The surface covered by this nanobody consisted mostly of loops, bordered by helices, on tRNA-uridine aminocarboxypropyltransferase from Marinomonas. It offered a mix of hydrophobic side chains, charged groups and exposed backbone.

Target sequence: MSSRCYCENCHFLSVMCVCPWRPKLATPLQILVLQDPKERRHAKNTVSLLSLALPSVRCIVIENEQIMVHTLESLDRIRWRLVFPSDNALSIESLPASDKRQIEGLIFLDATWRKAKKWYFSYAILQSFQSVCFSFAPAGEYRIRKSPSTQALSTLEACAYAIEQVSNNDMQPLRRFMQQAQQWQWRQQPSEHQHNTHTVLTDSRDSNDGKTNRD

Starting nanobody: QWQLVESGGGLVQAGGSLRLSCTASGFTVSEIAMGWYRQTAGNEREWVAAITTNGRLTYADSVKGRFTISRDNAKNTVYLQMNSLKPEDTAVYYCAAAGLRRNRKTENGPYWGQGTPVTVSS

Computed backbone of the complex, before any changes:
């Protein structure tokens, strides 16, 4: 008779709690993550870890165009940049100091590459922001979820890199947090060849019916 | 017109060192992010190291601790000091400048030099 318990601080299931590795980070930049609903349910998604490490991050689930427009329409097109490698994207590594001082916020797309491209080319409001791209970013350290290319970064890794280029803040603690948290959360459970066990594997964390405890 | 000229490649024994140079003309290296890539036969170019306009240095994990990128603004030159070389470091090394993509309608990526070959014998 088991119950499902959640950590009050990180909101993962208690057995998946990442608080021991959680850093306290801050940035003067406003960070907005536009999330595909399918990515929200993806087990290897890094946006929840990003939000724990940088509490000021806003994550908005984009279920339709109306939500996208409402989220973005008030943002200053001069002071916000979209992180996306469009044809007219500027290399973030080469931005002049005046551009860096002007930037107040960064927009990230938390979606597969194909979905992010579809959003960009389908929604004119995304195209209304000046894009920035990465010319020299390291290969991603998100080893649990395969990227469609060897040069793709997870949303957390892209955010860490972009903050470093625009604001000179050190985001290595953010990358270390992701690595440690993923190693913990995706560790092999000792699943015995005992008789049965379980089948109560990580998937049962979806909890259809834990009634003994609730957050 | 922008031009990147690499030099310093050659043949060296494992454990040895080489220093690659990349001299730029047509722009100032401190105003553009500069970096190094390498390419082995049959593979895609692999990022090695970069120095951004704000002076931040980054390295691929495979070379961290062994390679050092630096910039000499007076000579308009970027260097890659390669120590403790291994046979796996054998490649053609390309200097790269991260320009604005607005002027590159058909391809993404940095502006490249012609490359300098490095061979590390075992």
């Amino acid at each position: 008779m088991s119950s499902r318990c959640y950590c009050e601080n990180c909101h993962f299931l208690s057995v998946m709690c990442v608080c021991p590795w959680r850093p306290k980070l801050a940035t003067p930049l406003q960070i907005l993550v536009l999330q595909d609903p399918k990515e929200r349910r993806h087990a290897k998604n890094t946006v929840s870890l990003l939000s724990l490490a940088l509490p000021s991050v806003r994550c908005i689930v984009i279920e339709n165009e109306q939500i996208m427009v409402h989220t973005l329409e008030s943002l200053d097109r001069i002071r916000w940049r979209l992180v996306f490698p469009s044809d007219n994207a500027l290399s973030i590594e080469s931005l002049p100091a005046s551009d860096k001082r002007q930037i107040e916020g960064l927009i990230f797309l938390d979606a597969t590459w194909r979905k992010a491209k579809k959003w960009y080319f389908s929604y004119a409001i995304l195209q209304s922001f000046q894009s920035v791209c990465f010319s020299f970013a390291p290969a991603g350290e998100y080893r649990i979820r395969k990227s469609p290319s060897t040069q793709a970064l997870s949303t957390l890794e892209a955010c860490a890199y972009a903050i470093e280029q625009v604001s000179n803040n050190d985001m290595q603690p953010l990358r270390r947090f992701m690595q440690q948290a993923q190693q913990w959360q995706w560790r092999q459970q000792p699943s015995e060849h005992q008789h049965n066990t379980h089948t109560v594997l990580t998937d049962s964390r979806d909890s259809n019916d834990g009634k003994t405890n609730r957050d | 017109q922008w031009q990147l000229v690499e030099s310093g490649g050659g043949l060296v024994q494992a454990g040895g060192s080489l220093r690659l140079s990349c001299t730029a003309s047509g722009f100032t290296v401190s105003e553009i992010a500069m970096g190094w890539y390498r390419q082995t036969a049959g593979n895609e170019r692999e990022w090695v190291a970069a120095i951004t306009t704000n002076g931040r240095l980054t390295y691929a994990d495979s070379v961290k601790g062994r390679f050092t990128i630096s910039r000499d603004n007076a000579k308009n030159t970027v260097y890659l000091q390669m120590n403790s070389l291994k046979p796996e470091d054998t490649a053609v090394y390309y200097c790269a400048a991260a320009g604005l993509r607005r002027n590159r309608k058909t391809e993404n990526g940095p502006y490249w030099g012609q490359g300098t070959p490095v061979t590390v014998s075992s």

Residues are numbered sequentially along each chain, not by an antibody scheme. At the start, binder residues A33, Y37, W47, A50, A96 and A98 surrounded target F136, while all three complementarity-determining regions (CDRs) met the target loop running from A89 to S94. All structures, and all effects of substitutions on binding, were computed rather than measured.

## Variant 1: A33T and A96F

Binder A33, in CDR1, lay against target E93 and F136 and hydrogen-bonded through its backbone to S94. Binder A96, in CDR3, also touched F136. Replacing them with threonine and phenylalanine was strongly disfavored by the calculation. No reliable binding pose emerged. Crowding around F136 is plausible, though neither substitution was tested alone.

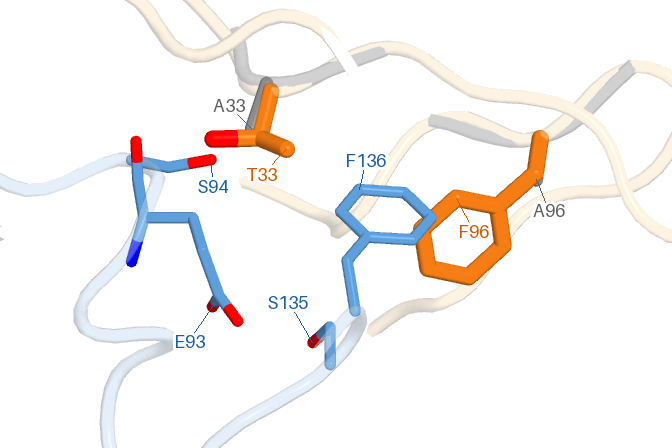
A33T and A96F overlaid on the earlier pose near target E93, S94 and F136, with old side chains gray, new ones orange and target residues blue. Dashes in these pictures mark polar contacts in a single prediction; a bond that most other predictions lack is treated as absent in the text.

## Variant 2: N54T and P110L

Threonine replaced CDR2 residue N54, which hydrogen-bonded to target N168, and leucine replaced CDR3 residue P110, which only grazed target F136. The pair was predicted to boost binding greatly, and both were carried forward in the best design so far.

The nanobody shifted, with T54 touching target A97 and hydrogen-bonding to target K100, and L110 resting against F136. Binder L100 gained a backbone-to-backbone hydrogen bond with target S91 and contact with L95, while binder R102 reached target I144. Leucine may have covered the aromatic ring better than proline, but its contribution cannot be separated from threonine's.

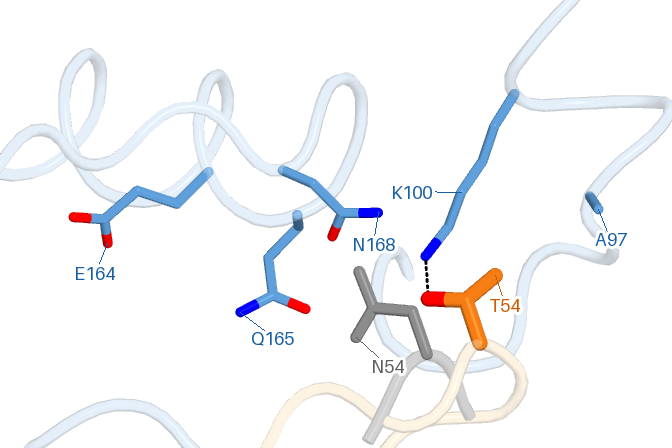
N54T with target A97, K100, E164, Q165 and N168.

## Variant 3: T53Y

Tyrosine replaced CDR2 residue T53, which paired backbones with target E93, touched S94 and hydrogen-bonded to the backbone of L95. This variant came out far behind the best design so far in the prediction. It could not be placed with confidence. The large ring probably could not reproduce threonine's close polar fit to the loop.

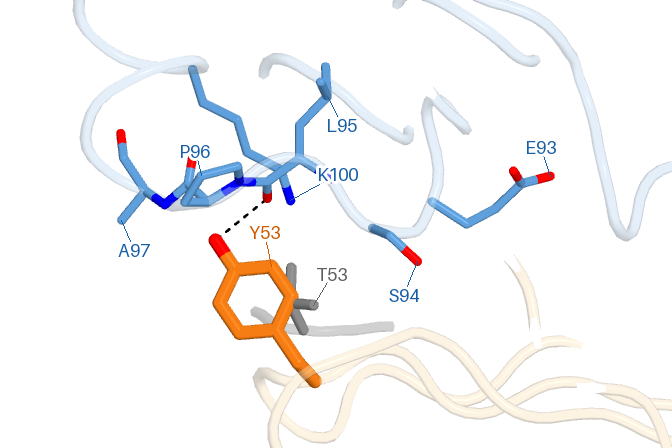
T53Y beside target residues E93 through A97 and K100.

## Variant 4: A98M

In CDR3, A98 touched target F136 and made a backbone hydrogen bond to S94. Methionine here was predicted to weaken binding sharply, and the complex had no dependable arrangement. Methionine often suits aromatic neighbors, so lack of room is the likelier problem.

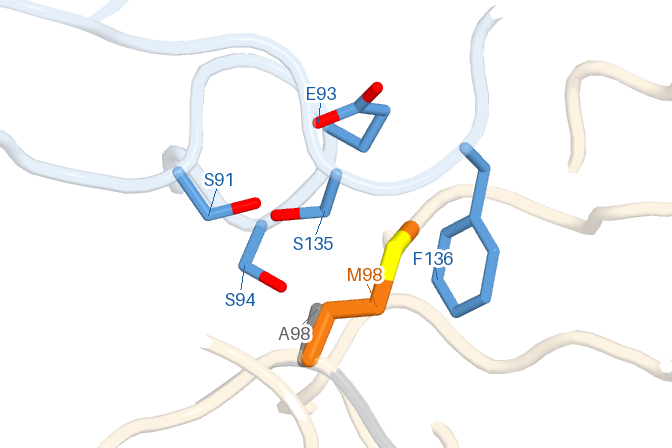
A98M overlaid on the earlier pose near target S91, E93, S94, S135 and F136.

## Variant 5: T53I and A98F

Isoleucine replaced binder T53, which gripped target E93 through L95, and phenylalanine replaced binder A98, beside target S94 and F136. The calculation heavily disfavored the combination and left the pose uncertain. Losing a hydroxyl, forcing a ring into a small space, or both could account for this.

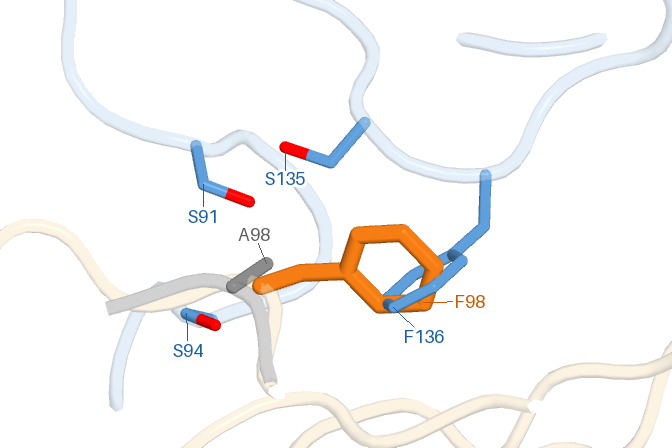
A98F superimposed on the earlier pose with target S91, S94, S135 and F136.

## Variant 6: G35L

CDR1 residue G35 made only glancing contact with target F136. Leucine in its place was predicted to diminish binding severely. No trustworthy pose resulted. Light contact need not mean spare room, since glycine's lack of a side chain may have left the space that F136 occupied.

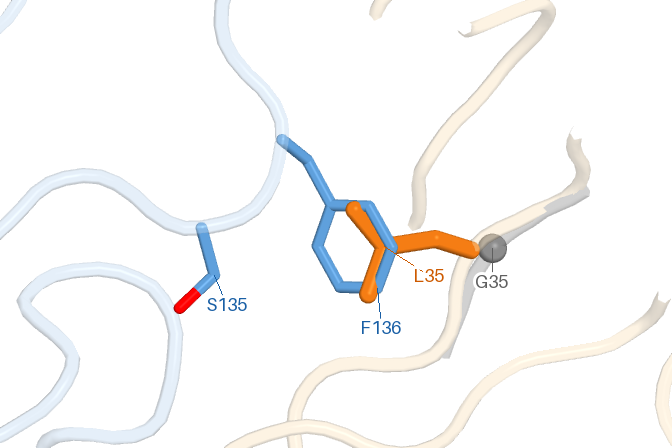
G35L laid over the earlier pose beside target S135 and F136.

## Variant 7: T53Y and G99H

Tyrosine again replaced binder T53 against target E93 through L95, while histidine replaced CDR3 residue G99, which brushed target S91 and S94. The variant came out behind in the prediction.

Y53 kept the backbone pairing with E93 and touched target S94, L95 and P96, but lost the hydrogen bond to L95, a possible cause of the decline. H99 only grazed S91. Binder R102 traded target I144 for contact with A89 and a hydrogen bond to the S86 backbone. Histidine seemed to soften the penalty of T53Y alone, though its own contacts do not explain how.

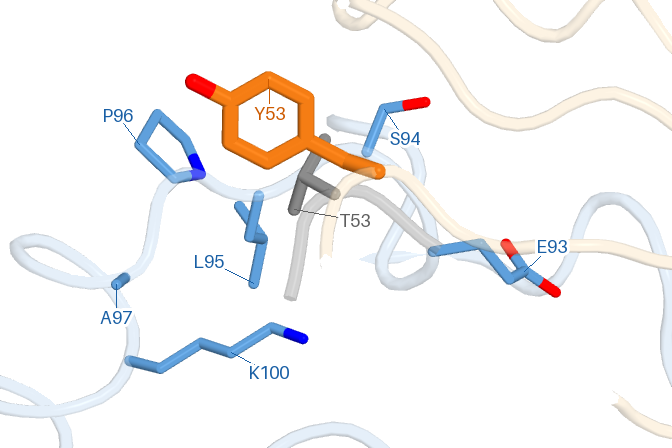
T53Y with target E93, S94, L95, P96, A97 and K100.

## Variant 8: A96F and R104N

Both substitutions fell in CDR3, where A96 touched target F136 and R104 lay against target D87. Together they were predicted to weaken binding greatly. With no reliable pose, the cause is uncertain: phenylalanine may have crowded F136, and asparagine removed a positive charge near an acidic residue.

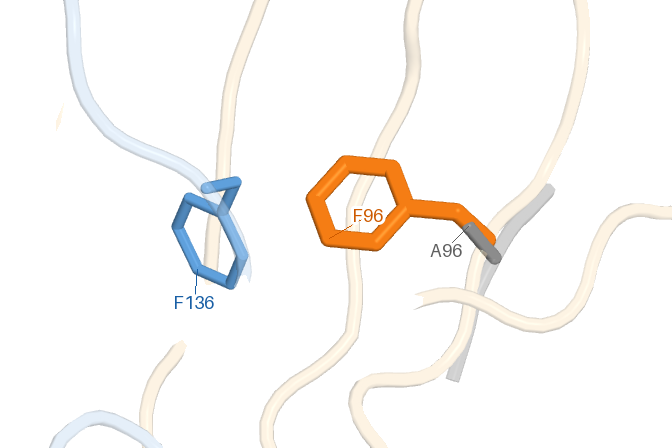
A96F next to target F136.

## Variant 9: A98K and R104Y

Lysine replaced binder A98, beside target S94 and F136, and tyrosine replaced binder R104, beside target D87. This pair fell far behind in the prediction and yielded no convincing pose. A long, charged side chain would probably fit poorly against F136, although the tyrosine may also have contributed.

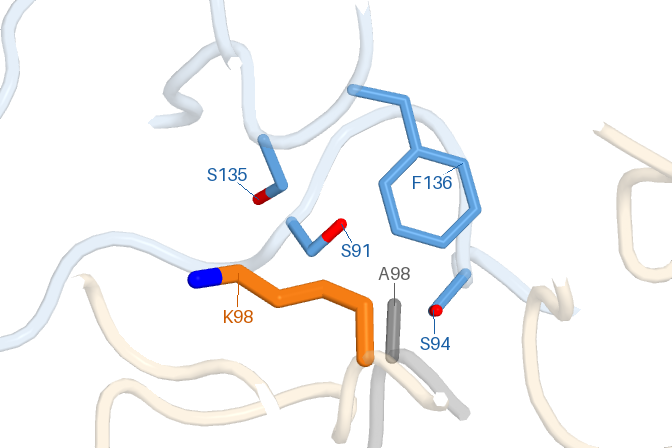
A98K among target S91, S94, S135 and F136.

## Variant 10: T53I and L100S

Binder T53, against target E93 through L95, became isoleucine. Serine replaced CDR3 residue L100, which touched target L90, S94 and L95 and paired backbones with S91. The result was disfavored by the calculation.

In a shifted pose, I53 touched target S94, L95 and P96 without either of threonine's hydrogen bonds, and S100 scarcely reached L90. Binder R101 moved from target L90 to C133, and binder R102 lost target I144. Lost hydrogen bonds and thinner hydrophobic contact may both have mattered.

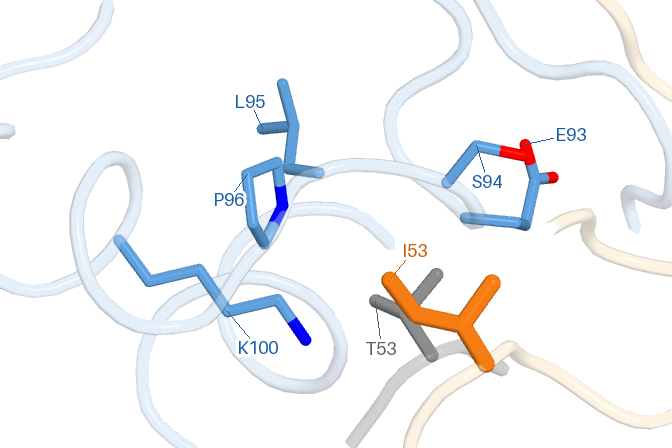
T53I alongside target E93 through P96 and K100.

## Variant 11: G99P

Proline replaced binder G99, which lightly touched target S91 and S94. The substitution was predicted to strengthen binding and joined N54T and P110L in the best design so far. P99 merely brushed S91, so contacts do not explain the gain. Proline restricts backbone motion and may have steadied CDR3 in its bound shape.

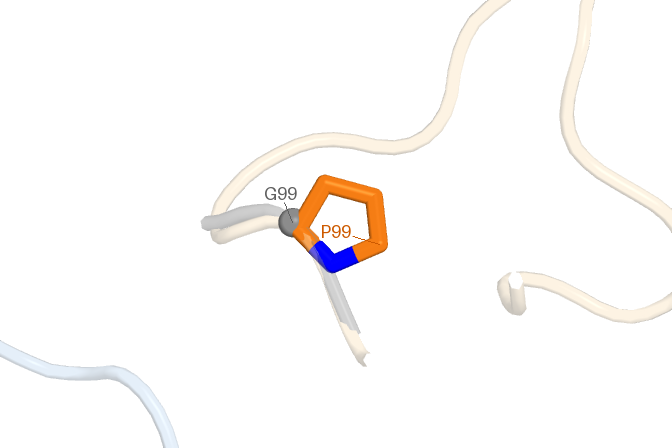
G99P, with no target residue near enough to be drawn.

## Variant 12: G35Y and G109E

Two binder glycines were replaced: G35, which grazed target F136, and G109 in CDR3, which grazed target I144. Tyrosine and glutamate at these positions were strongly disfavored by the calculation. The binding pose was unresolved. Tyrosine may have obstructed F136, as proposed for leucine, but glutamate's share is unknown.

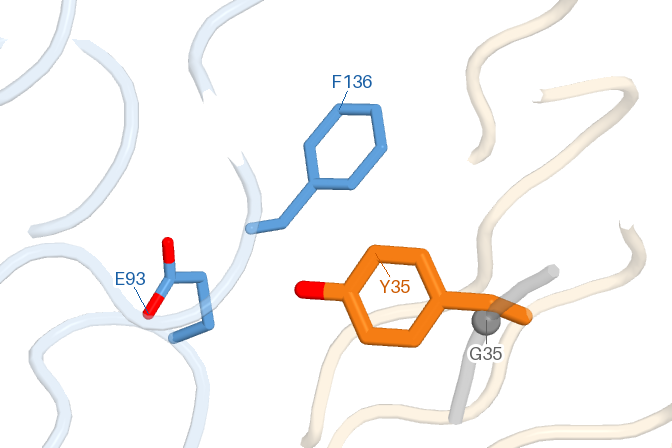
G35Y near target E93 and F136.

## Variant 13: T52S

CDR2 residue T52 rested against target E93. Serine left predicted binding essentially unchanged and was not carried forward. S52 still touched E93, and binder T54 picked up contact with target A97. Threonine's extra methyl group therefore seemed dispensable.

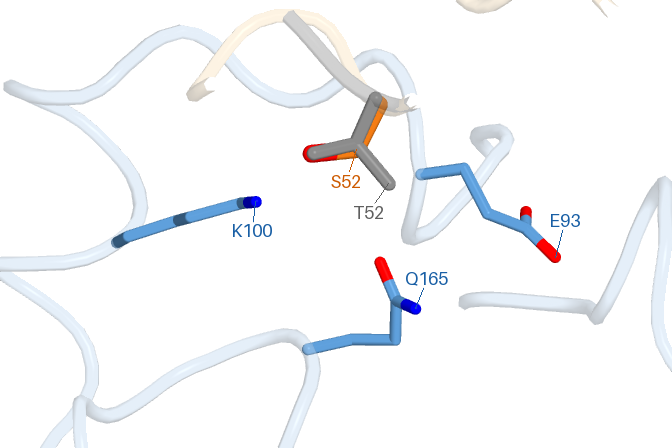
T52S with target E93, K100 and Q165.

## Variant 14: T53S

Serine replaced binder T53, which touched target S94 and hydrogen-bonded with E93 and L95. The variant came out about level in the prediction, so threonine stayed.

S53 kept the backbone pairing and the S94 contact, and hydrogen-bonded to the backbones of all three target residues. Binder T54 again gained target A97. Set beside the tyrosine and isoleucine variants, this suggests that a small side chain with a hydroxyl suits the site.

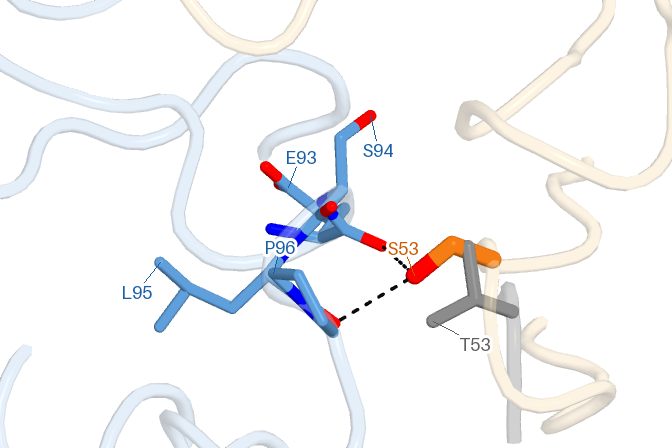
T53S against target E93, S94, L95 and P96.

## Variant 15: G35Q and R102Y

Glutamine replaced binder G35, at the edge of target F136. Tyrosine replaced CDR3 residue R102, which hydrogen-bonded to the backbones of target S86 and D87 and touched I144. The pair was predicted to diminish binding drastically, and no credible pose was found. Crowding at F136 and loss of arginine's hydrogen bonds are both possible causes.

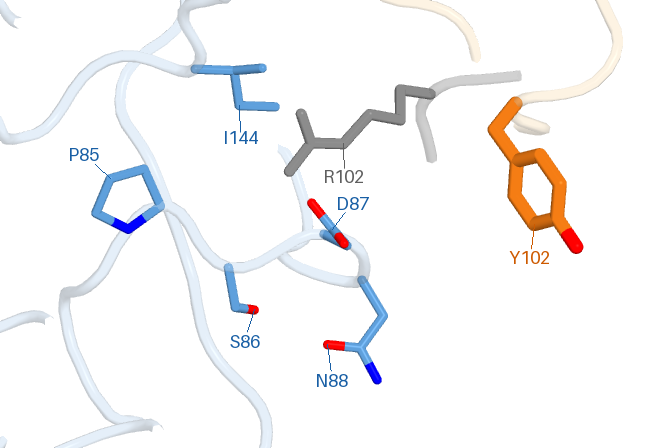
R102Y overlaid on the earlier pose near target P85 through N88 and I144.

## Variant 16: A96D

Aspartate replaced binder A96, which lay against target F136. This variant came out far behind in the prediction, with no dependable pose. Burying a carboxylate beside a hydrophobic ring is likely costly, and aspartate, like the phenylalanine tried here, is also larger than alanine.

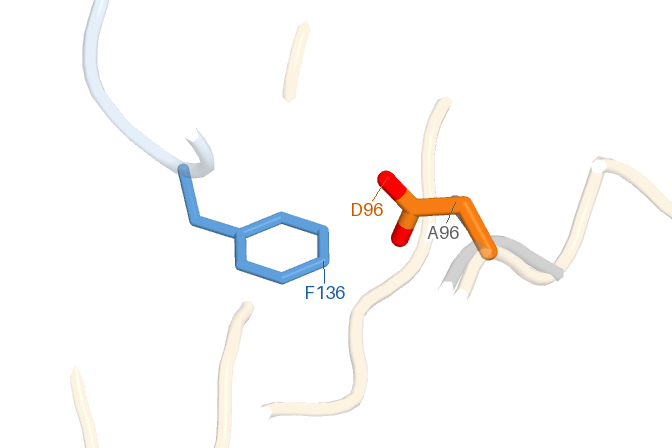
A96D superimposed on the earlier pose beside target F136.

## The final design and the target's preferences

The best design overall was variant 11, carrying N54T, P110L and G99P. It came out far ahead of the starting nanobody in the prediction, with a confidently modelled interface.

Final nanobody: QWQLVESGGGLVQAGGSLRLSCTASGFTVSEIAMGWYRQTAGNEREWVAAITTTGRLTYADSVKGRFTISRDNAKNTVYLQMNSLKPEDTAVYYCAAAPLRRNRKTENGLYWGQGTPVTVSS

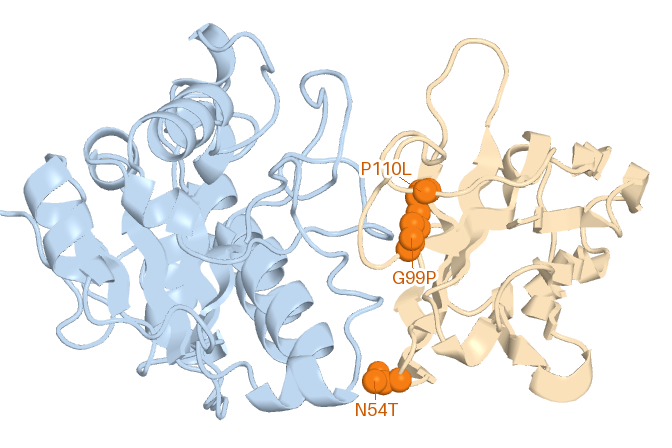
The final complex, with the target pale blue, the binder pale orange and side chains that differ from the start as orange spheres.

The predictions favor a snug pocket around target F136, with small, uncharged residues at binder positions 33, 35, 96 and 98. Binder Y37, W47 and A50, which were never varied, and L110 complete its lining.

Along target L90 through K100, they favor threonine or serine at binder positions 52 and 53, and proline at 99. The favored design also has binder T54 hydrogen-bonding to target K100, hydrophobic binder L100 against target L90 and L95, and binder R102 bonding to the backbones of target S86 and D87. Evidence for those three positions, and for L110, comes only from paired substitutions.

The calculations argue against adding bulk or charge at the small positions around target F136, and against tyrosine or, less certainly, isoleucine at binder position 53.